# Designing a minibinder for a TNase-like protein

The target is a TNase-like domain-containing protein from Rhizobium smilacinae: MGCVFPGSASSAEPLDKNYVRSLAVPEHVVFVMEYRQADQSVADREGLRSKAAFSSVSSTEFAVDQKRHIQLYGVEPCSGAITVRREGYVGSCENYARAQLEILLKHPGVVFCRAFIDQRGKSRQQATCFAYHNFPGRLNSIDMLEEQLVSIGALRLSRSKVGKPLRPDLEEAEQIAKKNAFGLWEGSGEKP

The starting binder has 63 residues: MTKKQYEKLMKVLKELLKLVKSGKMKPGDAWIYVQLLKFKLAIDEGYDPKELYKEMKKFKKSL

The target site combines helical residues, including Glu87, Ile103, Leu104 and Ile152, with strand residues such as Phe135 and Leu139 and loop residues such as His107 and Pro136. The binder meets it mainly through helix 2.

All structures and binding outcomes here are computed, not measured. Each design is made from, and compared with, the best so far, called the template. Mutations always refer to the binder.

## Along helix 2

After Ile32Lys, does predicted binding go down? Yes, and the starting sequence remains the template. Ile32, on helix 2, rests against target Lys106 and His107. The variant cannot be placed reliably, but a positive charge beside Lys106 is a plausible liability.

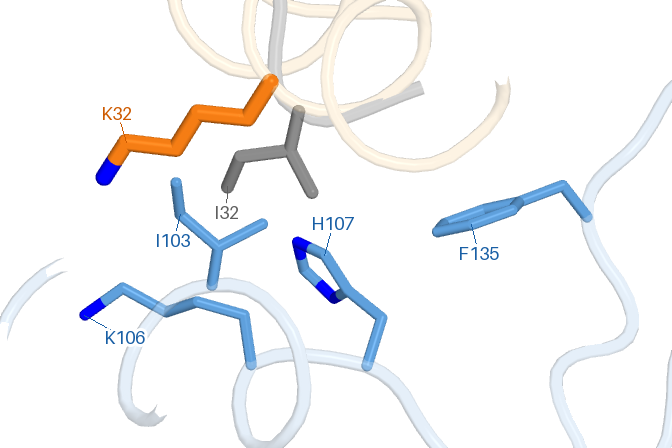
Ile32Lys is overlaid on the template pose near target Lys106 and His107, with the old side chain gray, the new one orange and target residues blue. Each close-up shows one of several predicted models, with close polar atoms joined by dashes; the description keeps to bonds found in a majority of the models.

Is Leu36Asp one to keep or toss? Toss it, as predicted binding worsens greatly. Leu36 nestles among target Leu104, His133 and Phe135. No dependable pose emerges with aspartate, whose charge is probably costly to bury in this largely nonpolar patch.

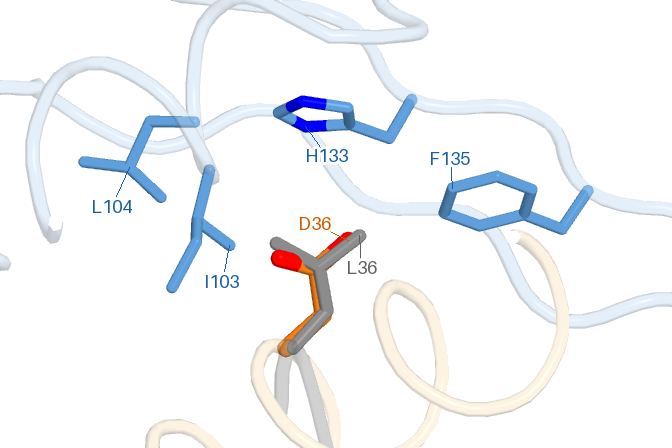
Leu36Asp is overlaid on the template pose near target Leu104, His133 and Phe135.

Would Asp29Pro+Leu36Ala+Phe39Tyr bind better or worse than the template? Worse, by prediction, and its placement is uncertain. Proline cannot reproduce Asp29's side-chain hydrogen bond to target His107, alanine fills less space than Leu36, and tyrosine adds a hydroxyl where Phe39 meets target Leu104 and Ile152. Any of these could contribute.

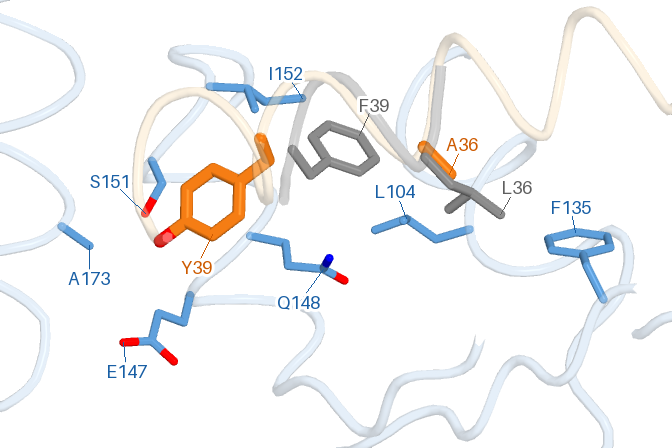
Phe39Tyr and Leu36Ala are overlaid on the template pose near target Leu104, Phe135 and Ile152.

Does Asp29Asn disrupt association? Yes, the model expects it to. Asparagine has nearly the shape of aspartate, so the hydrogen bond to target His107 may benefit from a negative charge. With no trustworthy pose for the variant, that remains an inference.

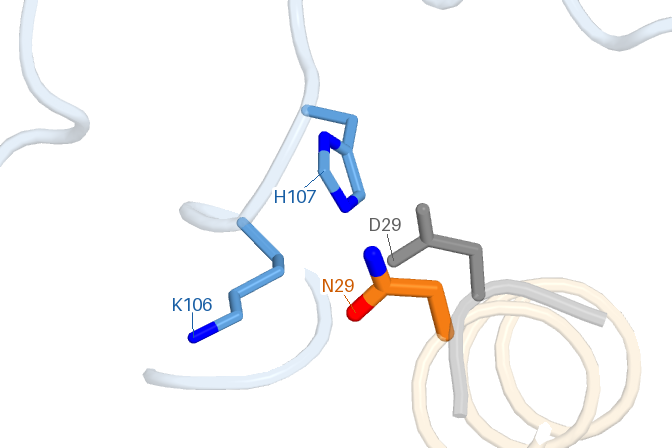
Asp29Asn is shown with target Lys106 and His107.

Is Asp29Gln+Gln35Arg+Lys57Glu a stronger binder or a weaker one? A weaker one, in the prediction. Position 29 again loses its charge, a cation replaces Gln35 against nonpolar target Ile103, and helix 3's Lys57, which only grazes target Arg86, reverses charge. The pose is unresolved, and the effects cannot be separated.

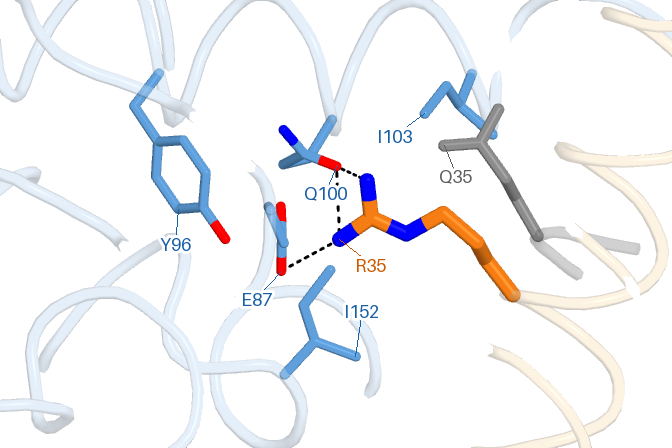
Gln35Arg is shown with target Glu87, Gln100 and Ile103.

Is Lys38Tyr a gain or a loss? Probably a loss in predicted binding, though this is not certain. Lys38 forms a salt bridge with target Glu87, which neutral tyrosine cannot replace. The variant finds no convincing placement.

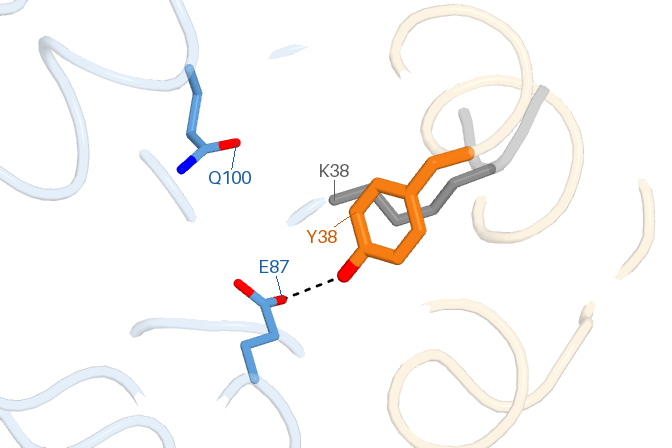
Lys38Tyr is shown with target Glu87 and Gln100.

## Around target Phe135 and Ile152

Does computed binding fall with Tyr33Phe+Lys38Leu+Tyr53Glu? Yes, it falls. Tyr33 lies against target Phe135 and Leu139 and hydrogen-bonds to the backbone of Pro136, and phenylalanine lacks its hydroxyl. Leucine gives up the salt bridge to target Glu87, while glutamate removes the helix 3 ring resting on target Arg86. No firm pose shows which matters most.

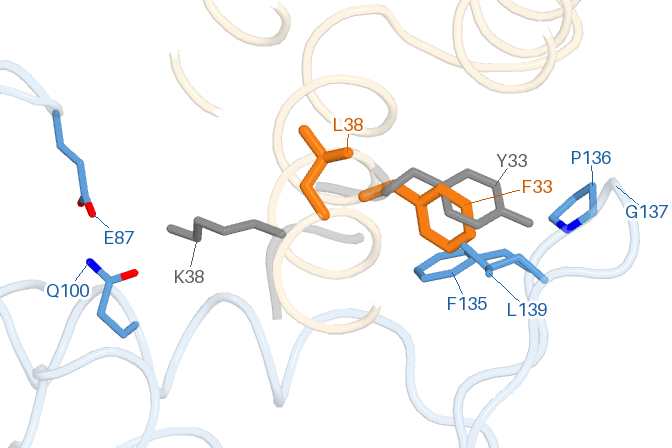
Tyr33Phe and Lys38Leu are overlaid on the template pose near target Glu87, Phe135 and Pro136.

Should we keep or toss Tyr33Trp? Keep it: predicted binding improves greatly, and this becomes the template. Tryptophan gives up tyrosine's hydrogen bond and its contact with target Leu139, but spreads across target His107, Asn134, Phe135 and Pro136. Binder helix 1 joins in, with Glu15 reaching target Pro136 and Gly137, and Leu16 reaching Pro136. The broader ring and this added coverage seem to outweigh contacts lost at binder Leu37, Ala42 and Ile43.

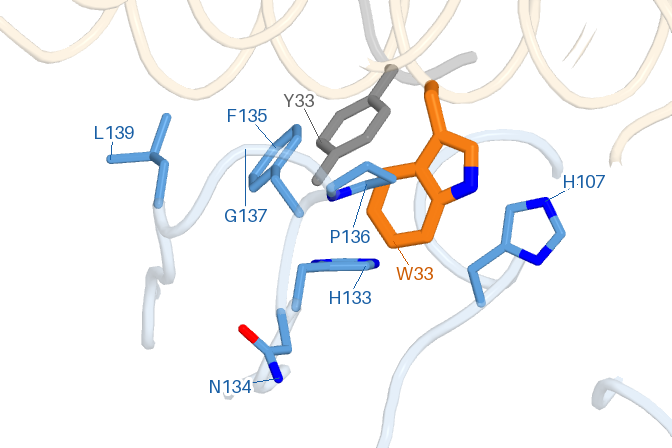
Tyr33Trp is shown with target His107, Asn134, Phe135 and Pro136.

Would Phe39Trp bind better or worse than this template? Far worse, the model says. On helix 2, Phe39 now touches target Gln100, Ile103, Leu104, Gln148 and Ile152, whereas tryptophan retains only Ile152. Binder Asp44 also ends up near target Asp143, a like charge. The larger ring apparently fits poorly and shifts the binder.

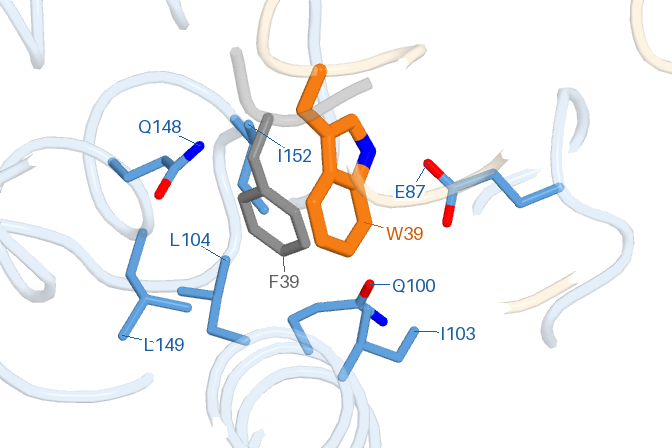
Phe39Trp is shown with target Ile103, Leu104, Gln148 and Ile152.

## Helix 1 and the central contacts

Does Lys8Leu+Glu15Gln+Lys38Arg disrupt association? No, predicted association improves, and all three mutations enter the template. On helix 1, Leu8 makes a nonpolar contact with target Leu139, which lysine only brushed, and Gln15 stays against target Pro136 and Gly137. Arg38 preserves lysine's salt bridge to target Glu87 and hydrogen bond to Gln100. Binder Phe39 also gains target Leu149. No single mutation can take the credit.

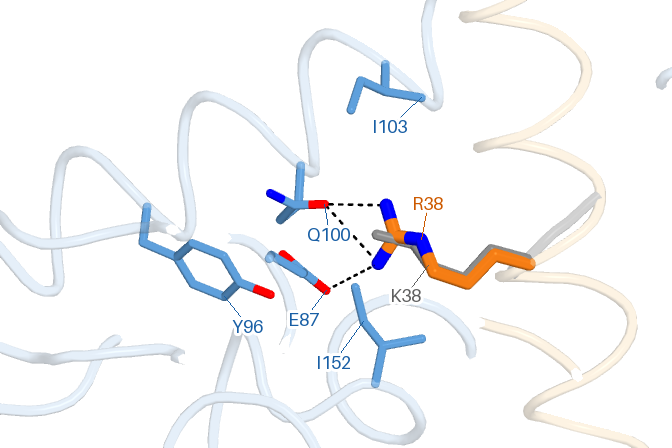
Lys38Arg is shown with target Glu87 and Gln100.

Is Leu36Phe+Ala42Val+Tyr53His stronger or weaker than the template? Much weaker, as modelled. Phe36 keeps target Leu104, His133 and Phe135 but loses Ile103 and His107. Val42, on helix 2, reaches target Phe182 more fully than alanine, and His53 trades a hydrogen bond to target Glu87 for one to the Arg86 backbone. Binder Leu8, Val12 and Gln15 all lose contacts, suggesting that extra bulk on helix 2 may tilt helix 1 away.

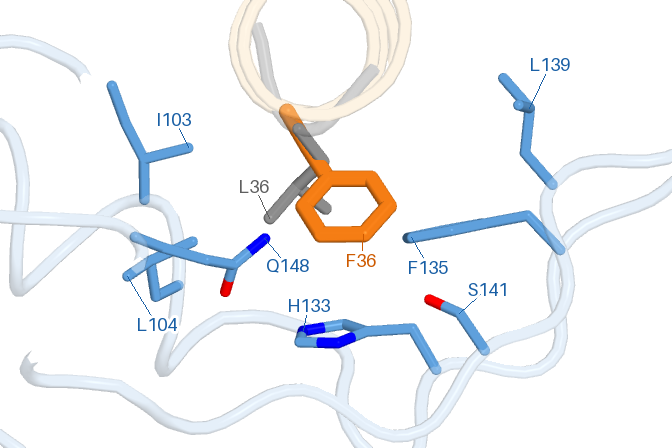
Leu36Phe is shown with target Ile103, Leu104, His133 and Phe135.

Is Ile32Lys a gain or a loss on the current template? A large predicted loss. Isoleucine still lies against target Lys106 and His107, and the lysine variant again has no credible pose. In both settings, an uncharged side chain seems better suited to the neighborhood of Lys106.

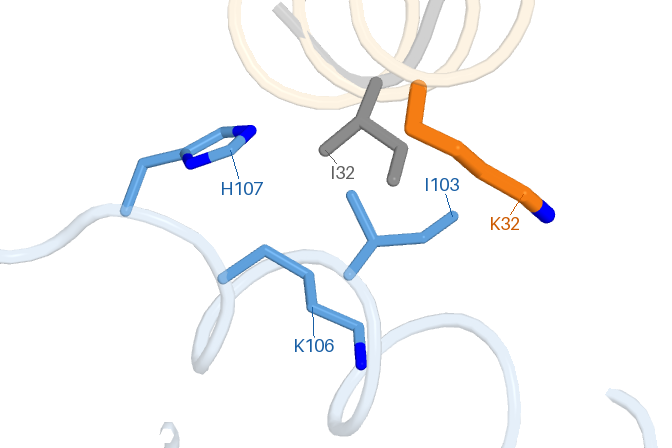
Ile32Lys is overlaid on the template pose near target Ile103, Lys106 and His107.

After Leu36Ile+Ile43Trp+Tyr53Asp, does predicted binding go down? Yes, it does. Ile36, branched closer to the backbone, loses target Leu104. On helix 2, Trp43 leaves target Asp143 and Gln148 for Glu147, Ser151, Glu172, Ala173 and Ile176. Asp53 only skims target Arg86 and loses the hydrogen bond to Glu87. Tryptophan's wider reach apparently does not compensate.

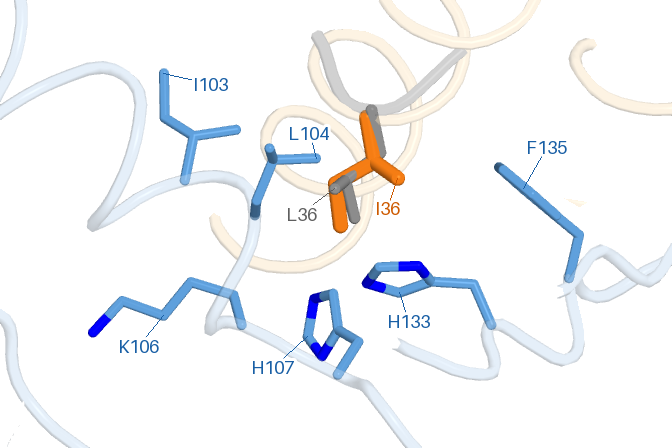
Leu36Ile is shown with target Ile103, Leu104, His107 and Phe135.

Do we keep or toss Gln15Glu+Trp33Ala+Tyr47Phe? Toss it, since computed binding drops sharply. Alanine retains only target Phe135 from tryptophan's broad footprint. Glu15 no longer holds target Pro136 and Gly137, and Phe47, in a binder loop, leaves target Phe182 and merely grazes Asn180. Losing the large ring is a likely cause, but this design does not isolate it.

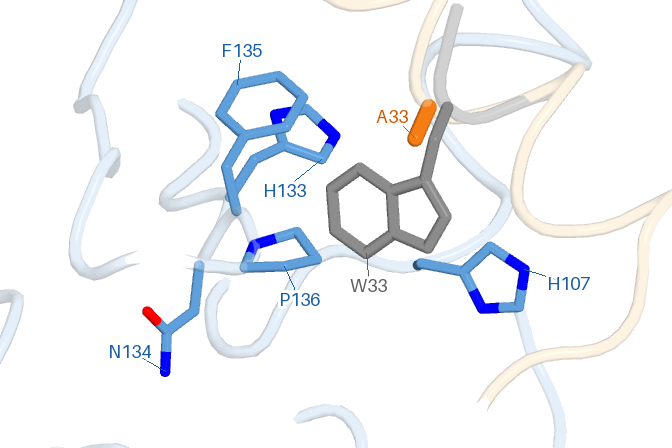
Trp33Ala is shown with target His107, Asn134, Phe135 and Pro136.

## From target Pro136 to Arg86

Would Leu19Gln+Lys40Ala+Ile43Val bind better or worse? Neither; it is predicted to bind about the same, and the template stands. On helix 1, Gln19 nearly loses leucine's contact with target Pro136. On helix 2, Ala40 gives up target Ser141 and a salt bridge to Asp143 but touches Phe135, while Val43 keeps target Asp143 and Gln148 and adds Glu147. These positions may be tolerant, or the gains and losses may cancel.

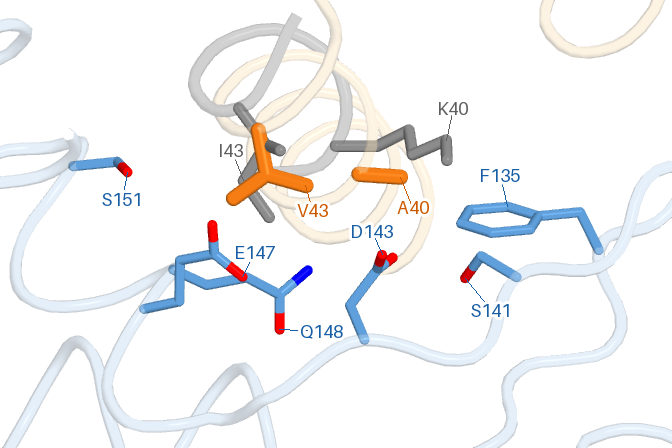
Ile43Val and Lys40Ala are shown with target Phe135, Asp143, Glu147 and Gln148.

Does Arg38Val disrupt association? Yes, severely, according to the model. Short, nonpolar valine loses both the salt bridge to target Glu87 and the hydrogen bond to Gln100, and makes no lasting contact in return. Together with the tyrosine and leucine designs, this suggests that position 38 needs a long, positive side chain.

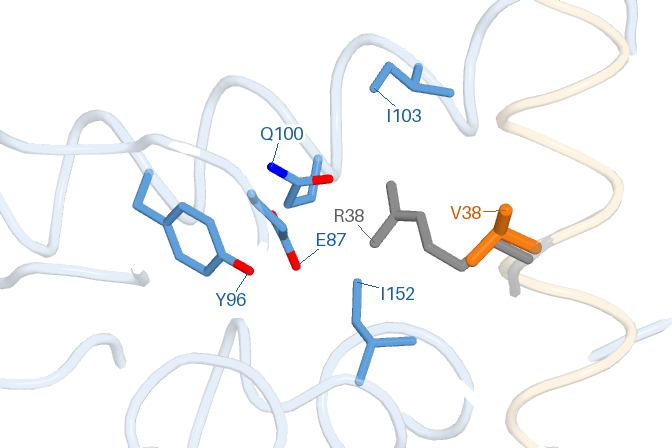
Arg38Val is shown with target Glu87 and Gln100.

Does Phe39Leu make a stronger binder or a weaker one? A stronger one by prediction, and it becomes the template. Leucine lets go of target Gln100 and Leu149 but keeps Ile103, Leu104 and Ile152, and a backbone hydrogen bond forms with Gln148. Binder Val12 also reaches target Phe135. Given the tryptophan result, this pocket seems to prefer a compact nonpolar side chain that lets the helix settle.

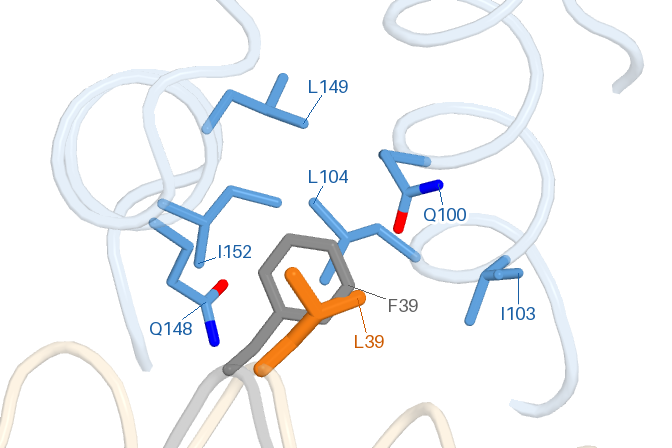
Phe39Leu is shown with target Ile103, Leu104, Gln148 and Ile152.

Is Pro49Ser a gain or a loss? A loss in computed binding, so it is not kept. Pro49, on helix 3, sits against target Arg86 and Phe182, while serine holds neither. Binder Asp48 picks up a salt bridge to Arg86 and a contact with Phe182, but these apparently cannot replace proline's rigid, nonpolar ring.

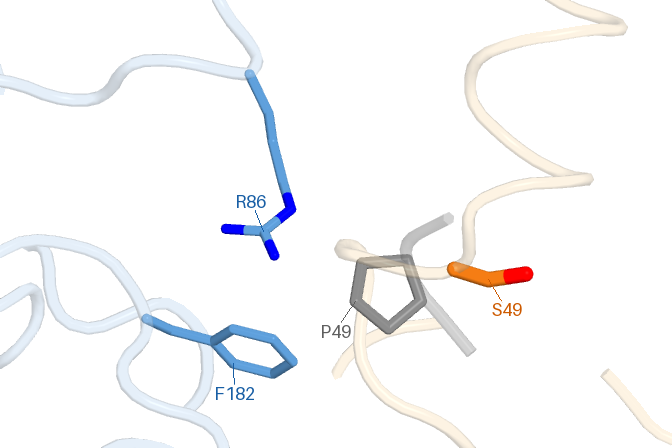
Pro49Ser is shown with target Arg86 and Phe182.

## What the target wants

The best design carries Lys8Leu+Glu15Gln+Tyr33Trp+Lys38Arg+Phe39Leu. It is predicted to bind far better than the start, with a confidently modelled interface.

Its sequence is: MTKKQYELLMKVLKQLLKLVKSGKMKPGDAWIWVQLLRLKLAIDEGYDPKELYKEMKKFKKSL

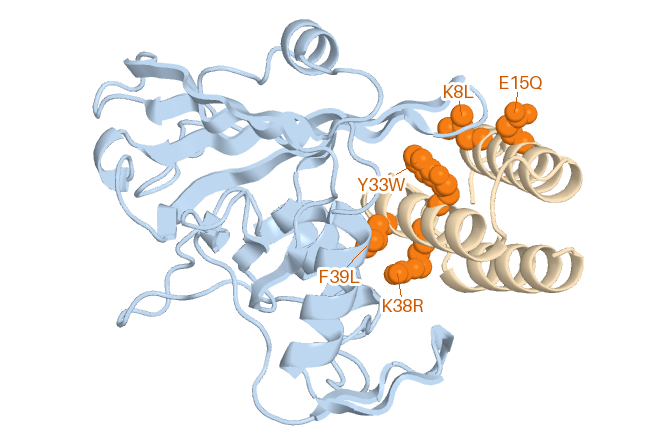
The final complex has the target in pale blue, the binder in pale orange and the side chains that differ from the start as orange spheres.

The predictions favor a helix 2 whose side chains are sized to their sites. They favor broad tryptophan at 33, spanning target His107 to Pro136, and leucine at both 36 and 39, covering target Ile103, Leu104, Phe135 and Ile152. Position 38 does best with arginine or lysine facing target Glu87, and position 32 with isoleucine beside target Lys106. Aspartate at 29 is favored over asparagine, at least in the starting design.

Around this core, the models favor proline at 49 against target Arg86 and Phe182. Leu8 and Gln15 on helix 1 and Tyr53 on helix 3 extend the interface, although their support comes only from combined mutations.

The predictions argue against lysine at 32, a buried negative charge at 36, an oversized ring at 39, an uncharged residue at 38 and serine at 49.